The target is GDSL esterase/lipase CPRD49 from Arabidopsis thaliana.

Target sequence: AILSEVYARKADIILRGYYGWNSSRALEVVDQVFPKDAAVQPSLVIVYFGGNDSMAPHSSGLGPHVPLTEYVDNMKKIALHLQSLSDFTRIIFLSSPPVDEAKVRQNQSPYLSEVIRTNDLCKTYSDACVELCQELGLEVVDLFSTFQKADDWKTVCFTDGIHLSAQGSKIVAGEILRVVKEAEWHPSLHWKSMPTEFADDSPYDLVSADGKQTVNSSEWTYFWEEQWD

Starting binder: GTTTRTFSMTAEGFTFDVELDRFEGLKTWDADVEIRDREDDSGDSFHLYLPPSAPDDLSDIKRKLRRLARSMR

Here is the predicted structure of the unmutated complex.
Amino acid sequence: AILSEVYARKADIILRGYYGWNSSRALEVVDQVFPKDAAVQPSLVIVYFGGNDSMAPHSSGLGPHVPLTEYVDNMKKIALHLQSLSDFTRIIFLSSPPVDEAKVRQNQSPYLSEVIRTNDLCKTYSDACVELCQELGLEVVDLFSTFQKADDWKTVCFTDGIHLSAQGSKIVAGEILRVVKEAEWHPSLHWKSMPTEFADDSPYDLVSADGKQTVNSSEWTYFWEEQWD
Amino acid sequence: GTTTRTFSMTAEGFTFDVELDRFEGLKTWDADVEIRDREDDSGDSFHLYLPPSAPDDLSDIKRKLRRLARSMR
């Protein structure tokens, strides 16, 4: 939402949020969401899965849990697919954030009481996501660590212990923008450099590989996320 | 663009009302499950995903819902 407002006049941002998705569900449809043969490929894809994967399994077999090794394999396959889309597609992963365990437990449905969220599980999946991104040379935001830098993060950054408040969303957007700025991608995908570089007859307009037309590499940003259930 | 299917079942004193939605462009189904305890009429809901074949073969989700009902007793 905040990124959509920041980029609204400079680039297209496409948000895909799906309730209760985990990495297995995302992998099942990655070809449909990001077809390799699309006429236009995204300039930036932000991938945010793992919070639902890390929930404890339910004895009924219901629930979004994905075993850790499967989660890592799924995320790797998603990353490789996204890397294959084009030479100019950039990727940022967001790792699993922490939760306010007490508030989550207070609001827990009695019908799925076994499906719990713990910070031990969130940390485990967050660390695995960060490690995978390091192995693949991908940019990642370590949300588990980032949110806990604020002393009162539970009440400031989250509403019901798992969903981001307005301030939590600002922190995520700020970290995404920091990564974009620090990545030194050319042309820059950072919104502040985009107003300077793309205002009016900007000298930073790209020329296509055949040299015949200007290409705006910042037109397509996908924010592909799970929605917490 | 959305295709919708519904079904209901009872198990272990609970009623489950399930709505399956498939959004245009996706192969999987979004399922909204409403649970209601028949004795005191209390209830809740949750969301889950089902494979493309789900409306043609509900046996797997019904088995899982029966297991959930047993776990709540």

Every structure and outcome here reflects a computed view of the interface, not a lab measurement.

Consider binder leucine 50 to phenylalanine, which improves predicted binding over the starting design. The start has no dependable placement on the target, whereas this mutant settles with Phe50, on strand 4, against target Leu62. The ring probably offers that leucine a broader hydrophobic surface. This mutant becomes the template, the design on which further swaps are made.

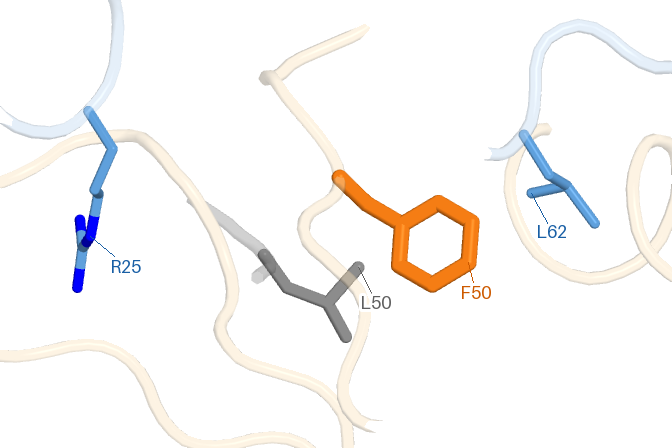
Leucine 50 to phenylalanine near target Arg25 and Leu62, with the old side chain gray, the new one orange and target residues blue. Throughout, dashed lines are the polar contacts of just the one model drawn; some don't hold up in repeat predictions, and the text doesn't count them.

Glycine 43 to tyrosine, aspartate 44 to arginine and leucine 65 to tryptophan versus the template: the predicted advantage goes to the template. There, loop residue Asp44 hydrogen-bonds to target Ser109 and rests against Tyr111, while Gly43 grazes target Tyr111 and helix residue Leu65 grazes target Leu62. The mutant cannot be placed reliably. Added bulk or the charge reversal could be responsible, and all three swaps are dropped.

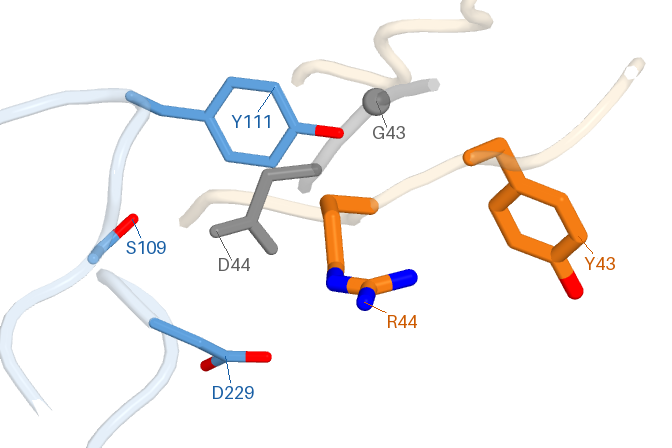
Aspartate 44 to arginine and glycine 43 to tyrosine, with target Ser109, Tyr111 and Asp229.

Introducing phenylalanine 23 to tryptophan, threonine 28 to serine and proline 51 to phenylalanine is predicted to raise binding. On strand 3, Ser28 keeps threonine's hydrogen bonds to target Glu28 and also bonds to Arg25. On strand 4, Phe51 lies against target Ser24 and Glu28, where proline had no lasting contact. Position 23, on strand 2, loses a faint touch on target Arg25, and Phe50 leaves target Leu62. The credit cannot be divided, and all three swaps enter the template.

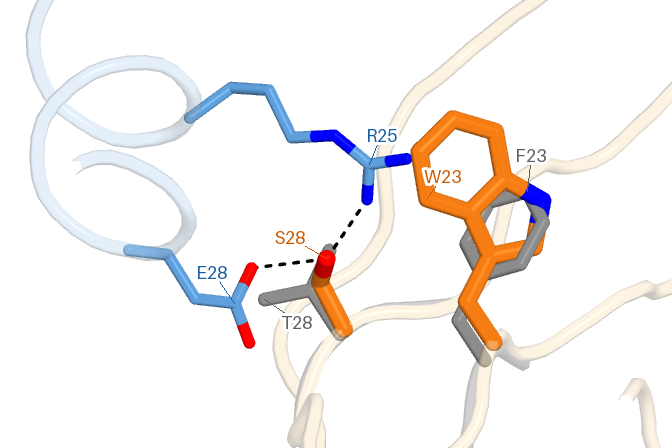
Threonine 28 to serine and phenylalanine 23 to tryptophan, with target Arg25 and Glu28.

Consider glutamate 24 to serine, serine 42 to methionine and phenylalanine 51 to tyrosine, which together worsen modelled binding. Loop position 24 keeps its backbone hydrogen bond to target Gln32, but Met42 gives up serine's bond to target Tyr111. Tyr51 trades target Ser24 and Glu28 for contact with Arg25 and a hydrogen bond to Asn22. Either change might outweigh the new bond, and the template stands.

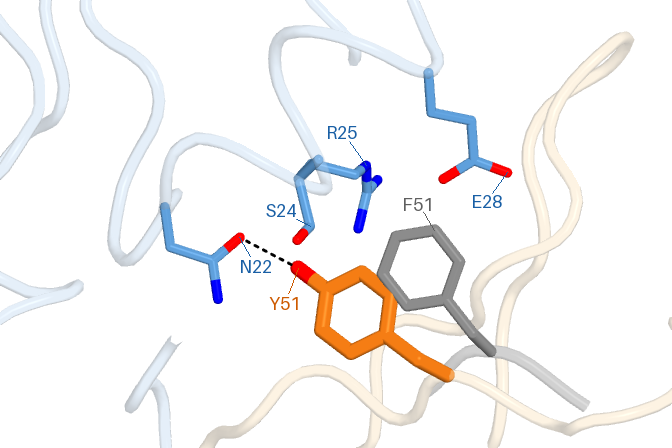
Phenylalanine 51 to tyrosine, with target Asn22, Ser24, Arg25 and Glu28.

Phenylalanine 51 to glutamate versus the template: the prediction favors the template. Glu51 finds no stable partner where the ring met target Ser24 and Glu28, and binder Ser28 loses its bond to target Arg25. A carboxylate is plausibly a poor substitute for a ring beside an acidic target residue.

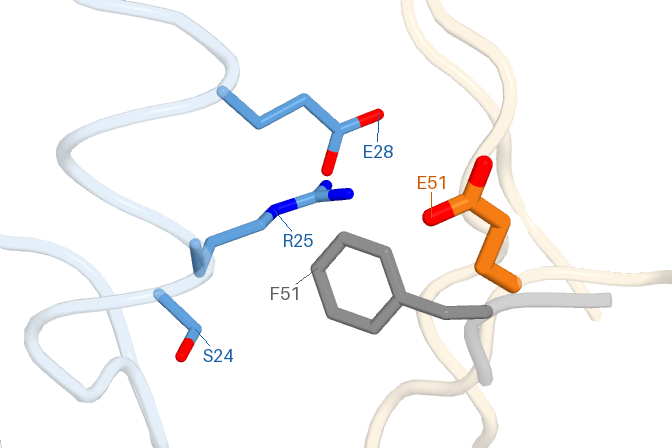
Phenylalanine 51 to glutamate, with target Ser24, Arg25 and Glu28.

Introducing leucine 68 to phenylalanine leaves predicted binding about the same. This helix position expands from target Leu62 to reach His58, Ser60, Tyr111 and Leu112 as well. Meanwhile, Phe51 loses target Glu28 and Lys64 loses target Gly61, so gains and losses may cancel. The template keeps Leu68.

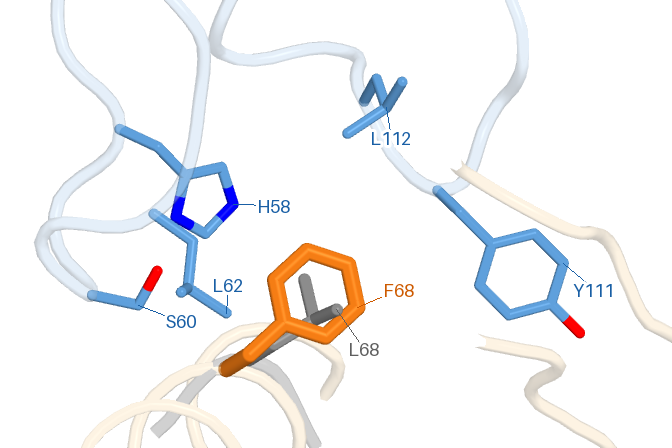
Leucine 68 to phenylalanine, with target His58, Ser60, Leu62, Tyr111 and Leu112.

Consider proline 52 to leucine with arginine 67 to isoleucine, a pair that improves computed binding. Locally, little changes: Leu52 on strand 4 brushes target Leu62, where proline had no regular partner, and Ile67 on the helix meets target Ser60 as arginine did. However, the binder repositions, bringing its Leu48, Phe50 and Phe51 against target Leu112, Leu62 and Trp21, respectively, while shedding some contact with Gln32 and Tyr111. This hydrophobic seating of strand 4 may explain the gain. Both swaps are kept.

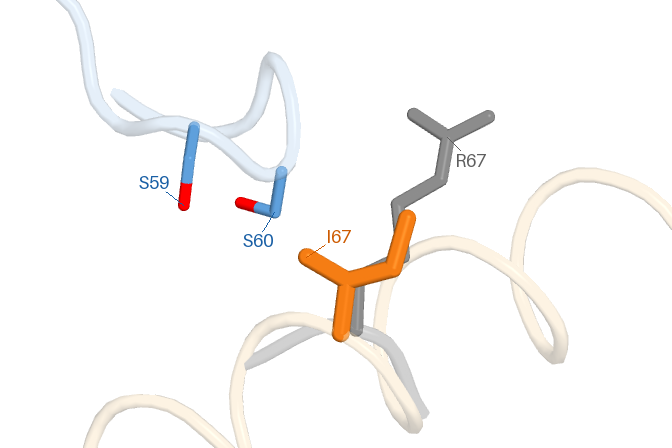
Arginine 67 to isoleucine, with target Ser59 and Ser60.

Tryptophan 23 to phenylalanine and isoleucine 67 to alanine versus the template: the template is expected to bind better. Position 23 loses its light touch on target Gln32. Ala67 still reaches target Ser60, but binder Leu48 and Leu68 part from target Leu112 and His58, respectively. New contacts elsewhere apparently do not compensate, and neither swap is retained.

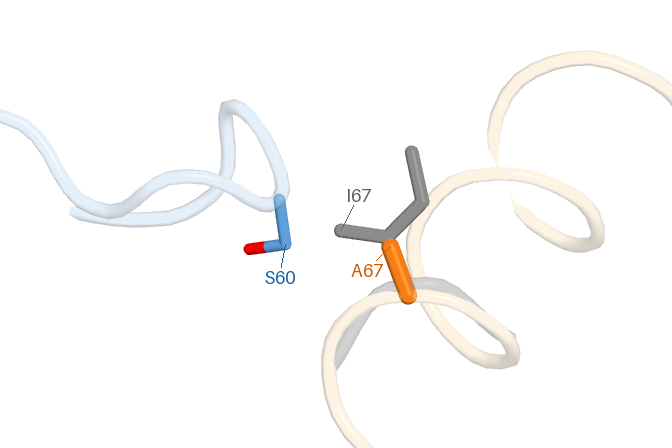
Isoleucine 67 to alanine beside target Ser60, with the old binder laid onto the new pose.

Introducing phenylalanine 50 to tyrosine raises predicted binding. The ring holds on to target Leu62 and now also meets Gly63 and Trp228, while neighboring binder Phe51 picks up target Gly20. No hydrogen bond to the target appears for the hydroxyl, so the benefit seems to come from fuller packing. Tyr50 joins the template.

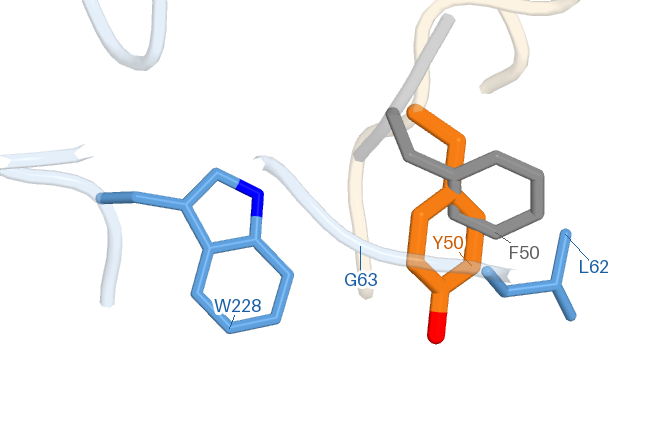
Phenylalanine 50 to tyrosine, with target Leu62, Gly63 and Trp228.

Consider tyrosine 50 to leucine, which greatly worsens modelled binding. Leucine, the starting residue, still touches target Leu62 and Trp228 but misses Gly63. Along the same strand, Leu48 loses target Leu112 and Tyr49 loses target Tyr19. Together with the earlier swaps here, this suggests that an aromatic ring helps seat the whole strand. Tyr50 stays.

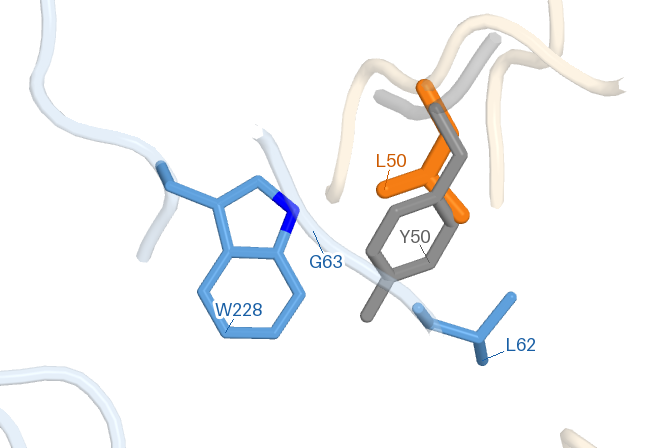
Tyrosine 50 to leucine, with target Leu62, Gly63 and Trp228.

Leucine 26 to serine and methionine 72 to leucine versus the template: the computed advantage lies with the template. Loop residue Leu26 rests against target Glu28 and Val29, whereas serine hydrogen-bonds to Arg25 and Glu28. On the helix, Leu72 preserves contact with target Tyr111. The binder shifts, and its Ser28 loses the backbone bond to target Glu28. The new polar contacts may be a poor trade for nonpolar cover, though neither swap is isolated.

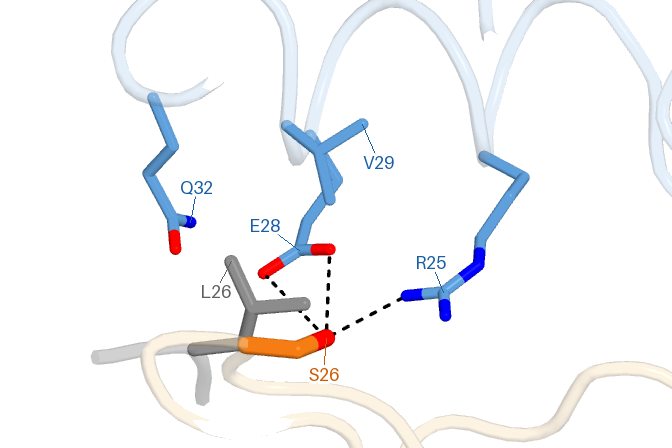
Leucine 26 to serine near target Arg25, Glu28, Val29 and Gln32, with the old binder overlaid on the new pose.

Introducing isoleucine 67 to histidine is predicted to lower binding sharply. Histidine keeps target Ser60 and even adds a hydrogen bond to Ser59. Elsewhere, though, Leu26 loses target Val29, Lys27 loses its backbone bond to target Glu28, and Leu48 loses target Leu112. Accommodating the ring may disturb the wider fit, and the swap is discarded.

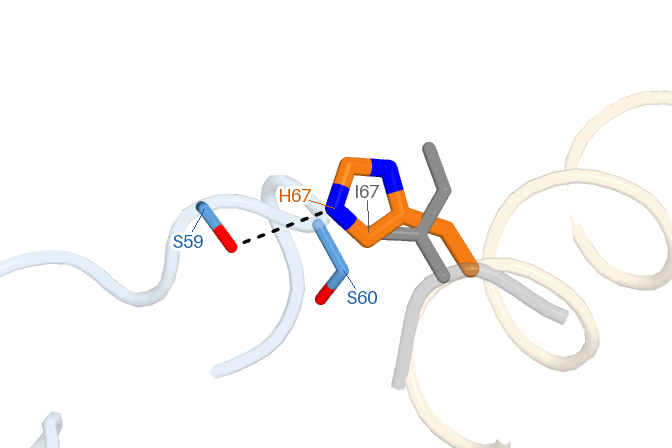
Isoleucine 67 to histidine, with target Ser59 and Ser60.

Consider phenylalanine 51 to methionine, which weakens expected binding. Methionine retains target Trp21 and Arg25 but loses Gly20. Binder Tyr49 also loses target Tyr19 and its backbone bond to Trp228, and Tyr50 slips off that same tryptophan. A flexible chain probably braces this stretch less well than a flat ring, so Phe51 remains.

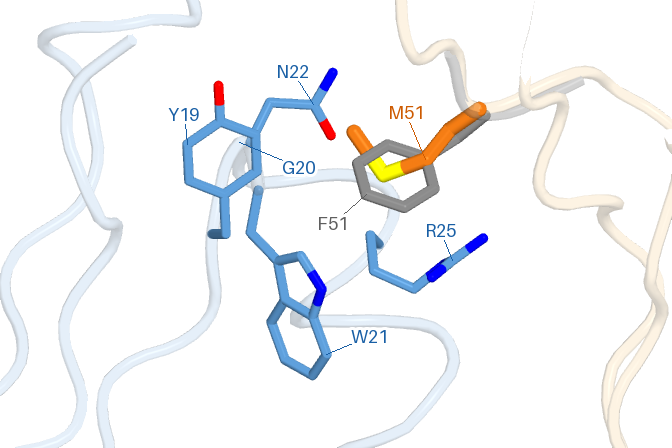
Phenylalanine 51 to methionine, with target Tyr19, Gly20, Trp21, Asn22 and Arg25.

Isoleucine 67 to leucine versus the template: a large predicted advantage to the template. Both isomers touch target Ser60. Binder Asp37 loses its hydrogen bond to target Tyr111, while Phe46 gains target Leu112. Isoleucine's branching near the backbone may matter, but the contacts do not explain so large a drop.

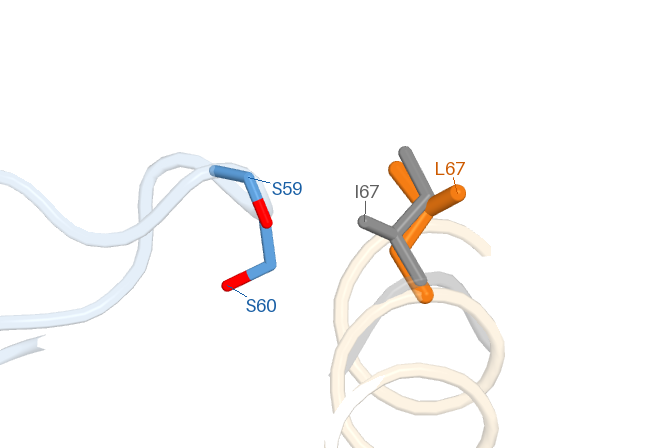
Isoleucine 67 to leucine, with target Ser59 and Ser60.

Introducing serine 28 to asparagine, aspartate 37 to valine and isoleucine 67 to glutamine lowers computed binding drastically. In the template, Ser28 hydrogen-bonds to target Arg25 and Glu28, Asp37 on the same strand bonds to target Tyr111, and Ile67 meets target Ser60. The mutant has no trustworthy docked arrangement. Valine's side chain cannot hydrogen-bond and asparagine changes the reach, but any of the swaps could be responsible. None is kept.

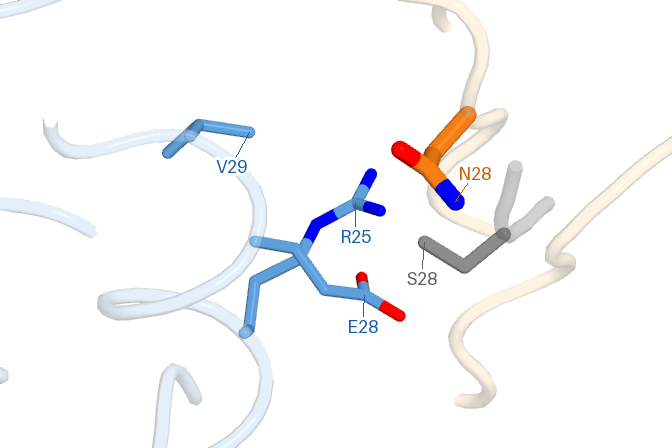
Serine 28 to asparagine, with target Arg25, Glu28 and Val29.

Consider lysine 64 to serine, which makes predicted binding much worse. This helix position still touches target Leu62 and gains a hydrogen bond to the backbone of Ser60. However, binder Leu48 loses target Leu112, and Tyr49 loses its hold on target Tyr19 and Trp228. The short side chain may reseat the helix at strand 4's expense. Lys64 is retained.

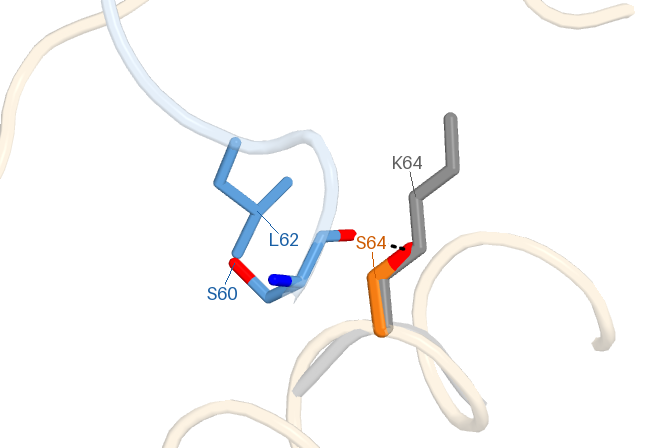
Lysine 64 to serine near target Ser60 and Leu62, with the old binder superimposed on the new pose.

Methionine 72 to phenylalanine versus the template: modelled binding strongly favors the template. Either side chain contacts target Tyr111, but with the ring present, binder Asp37 loses its bond to that tyrosine and Phe46 moves off it. Leu48 also leaves target Leu112. A rigid ring perhaps crowds a site that methionine can adapt to.

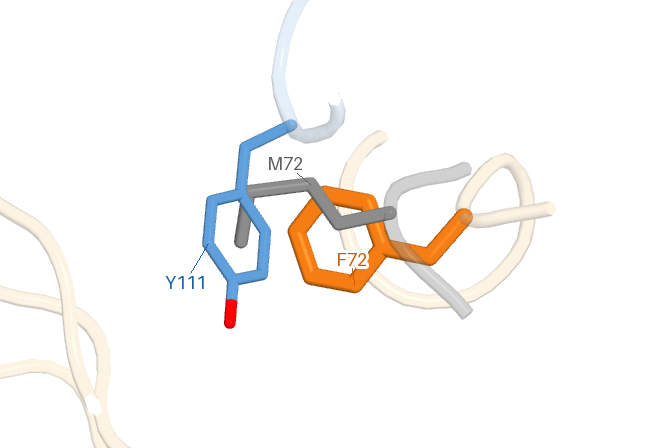
Methionine 72 to phenylalanine, with target Tyr111.

The best design overall is the template that emerges from phenylalanine 50 to tyrosine. It differs from the start by Trp23, Ser28, Tyr50, Phe51, Leu52 and Ile67, and is predicted to bind far better, with moderate confidence in its interface.

Final binder: GTTTRTFSMTAEGFTFDVELDRWEGLKSWDADVEIRDREDDSGDSFHLYYFLSAPDDLSDIKRKLRILARSMR

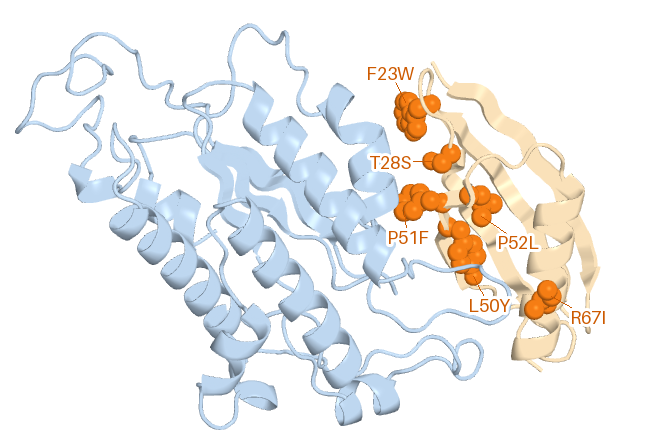
The final complex, with the target pale blue, the binder pale orange and side chains that differ from the start as orange spheres.

For this target, the predictions favor a hydrophobic, aromatic strand 4 laid across residues that lie mostly in loops. The clearest preferences are tyrosine at binder position 50, against target Leu62, Gly63 and Trp228, and phenylalanine at 51, against target Gly20, Trp21 and Arg25. Beside them, Tyr49 engages target Tyr19 and Trp228, and Leu48 covers target Leu112, a contact that many poorer mutants lose.

On the helix, they favor long-chained Lys64 against target Leu62, isoleucine specifically at 67 against target Ser60, and flexible Met72, which shares target Tyr111 with binder Phe14, Asp37 and Phe46. Around target Arg25 and Glu28, the favored design uses nonpolar Leu26, small hydrogen-bonding Ser28 and a salt bridge from Asp30 to the arginine, although no single swap tests these.

The predictions argue against leucine at 50, glutamate or methionine at 51, serine at 64, histidine or leucine at 67, and phenylalanine at 72. They also discourage gaining a local hydrogen bond at the cost of packing along strand 4.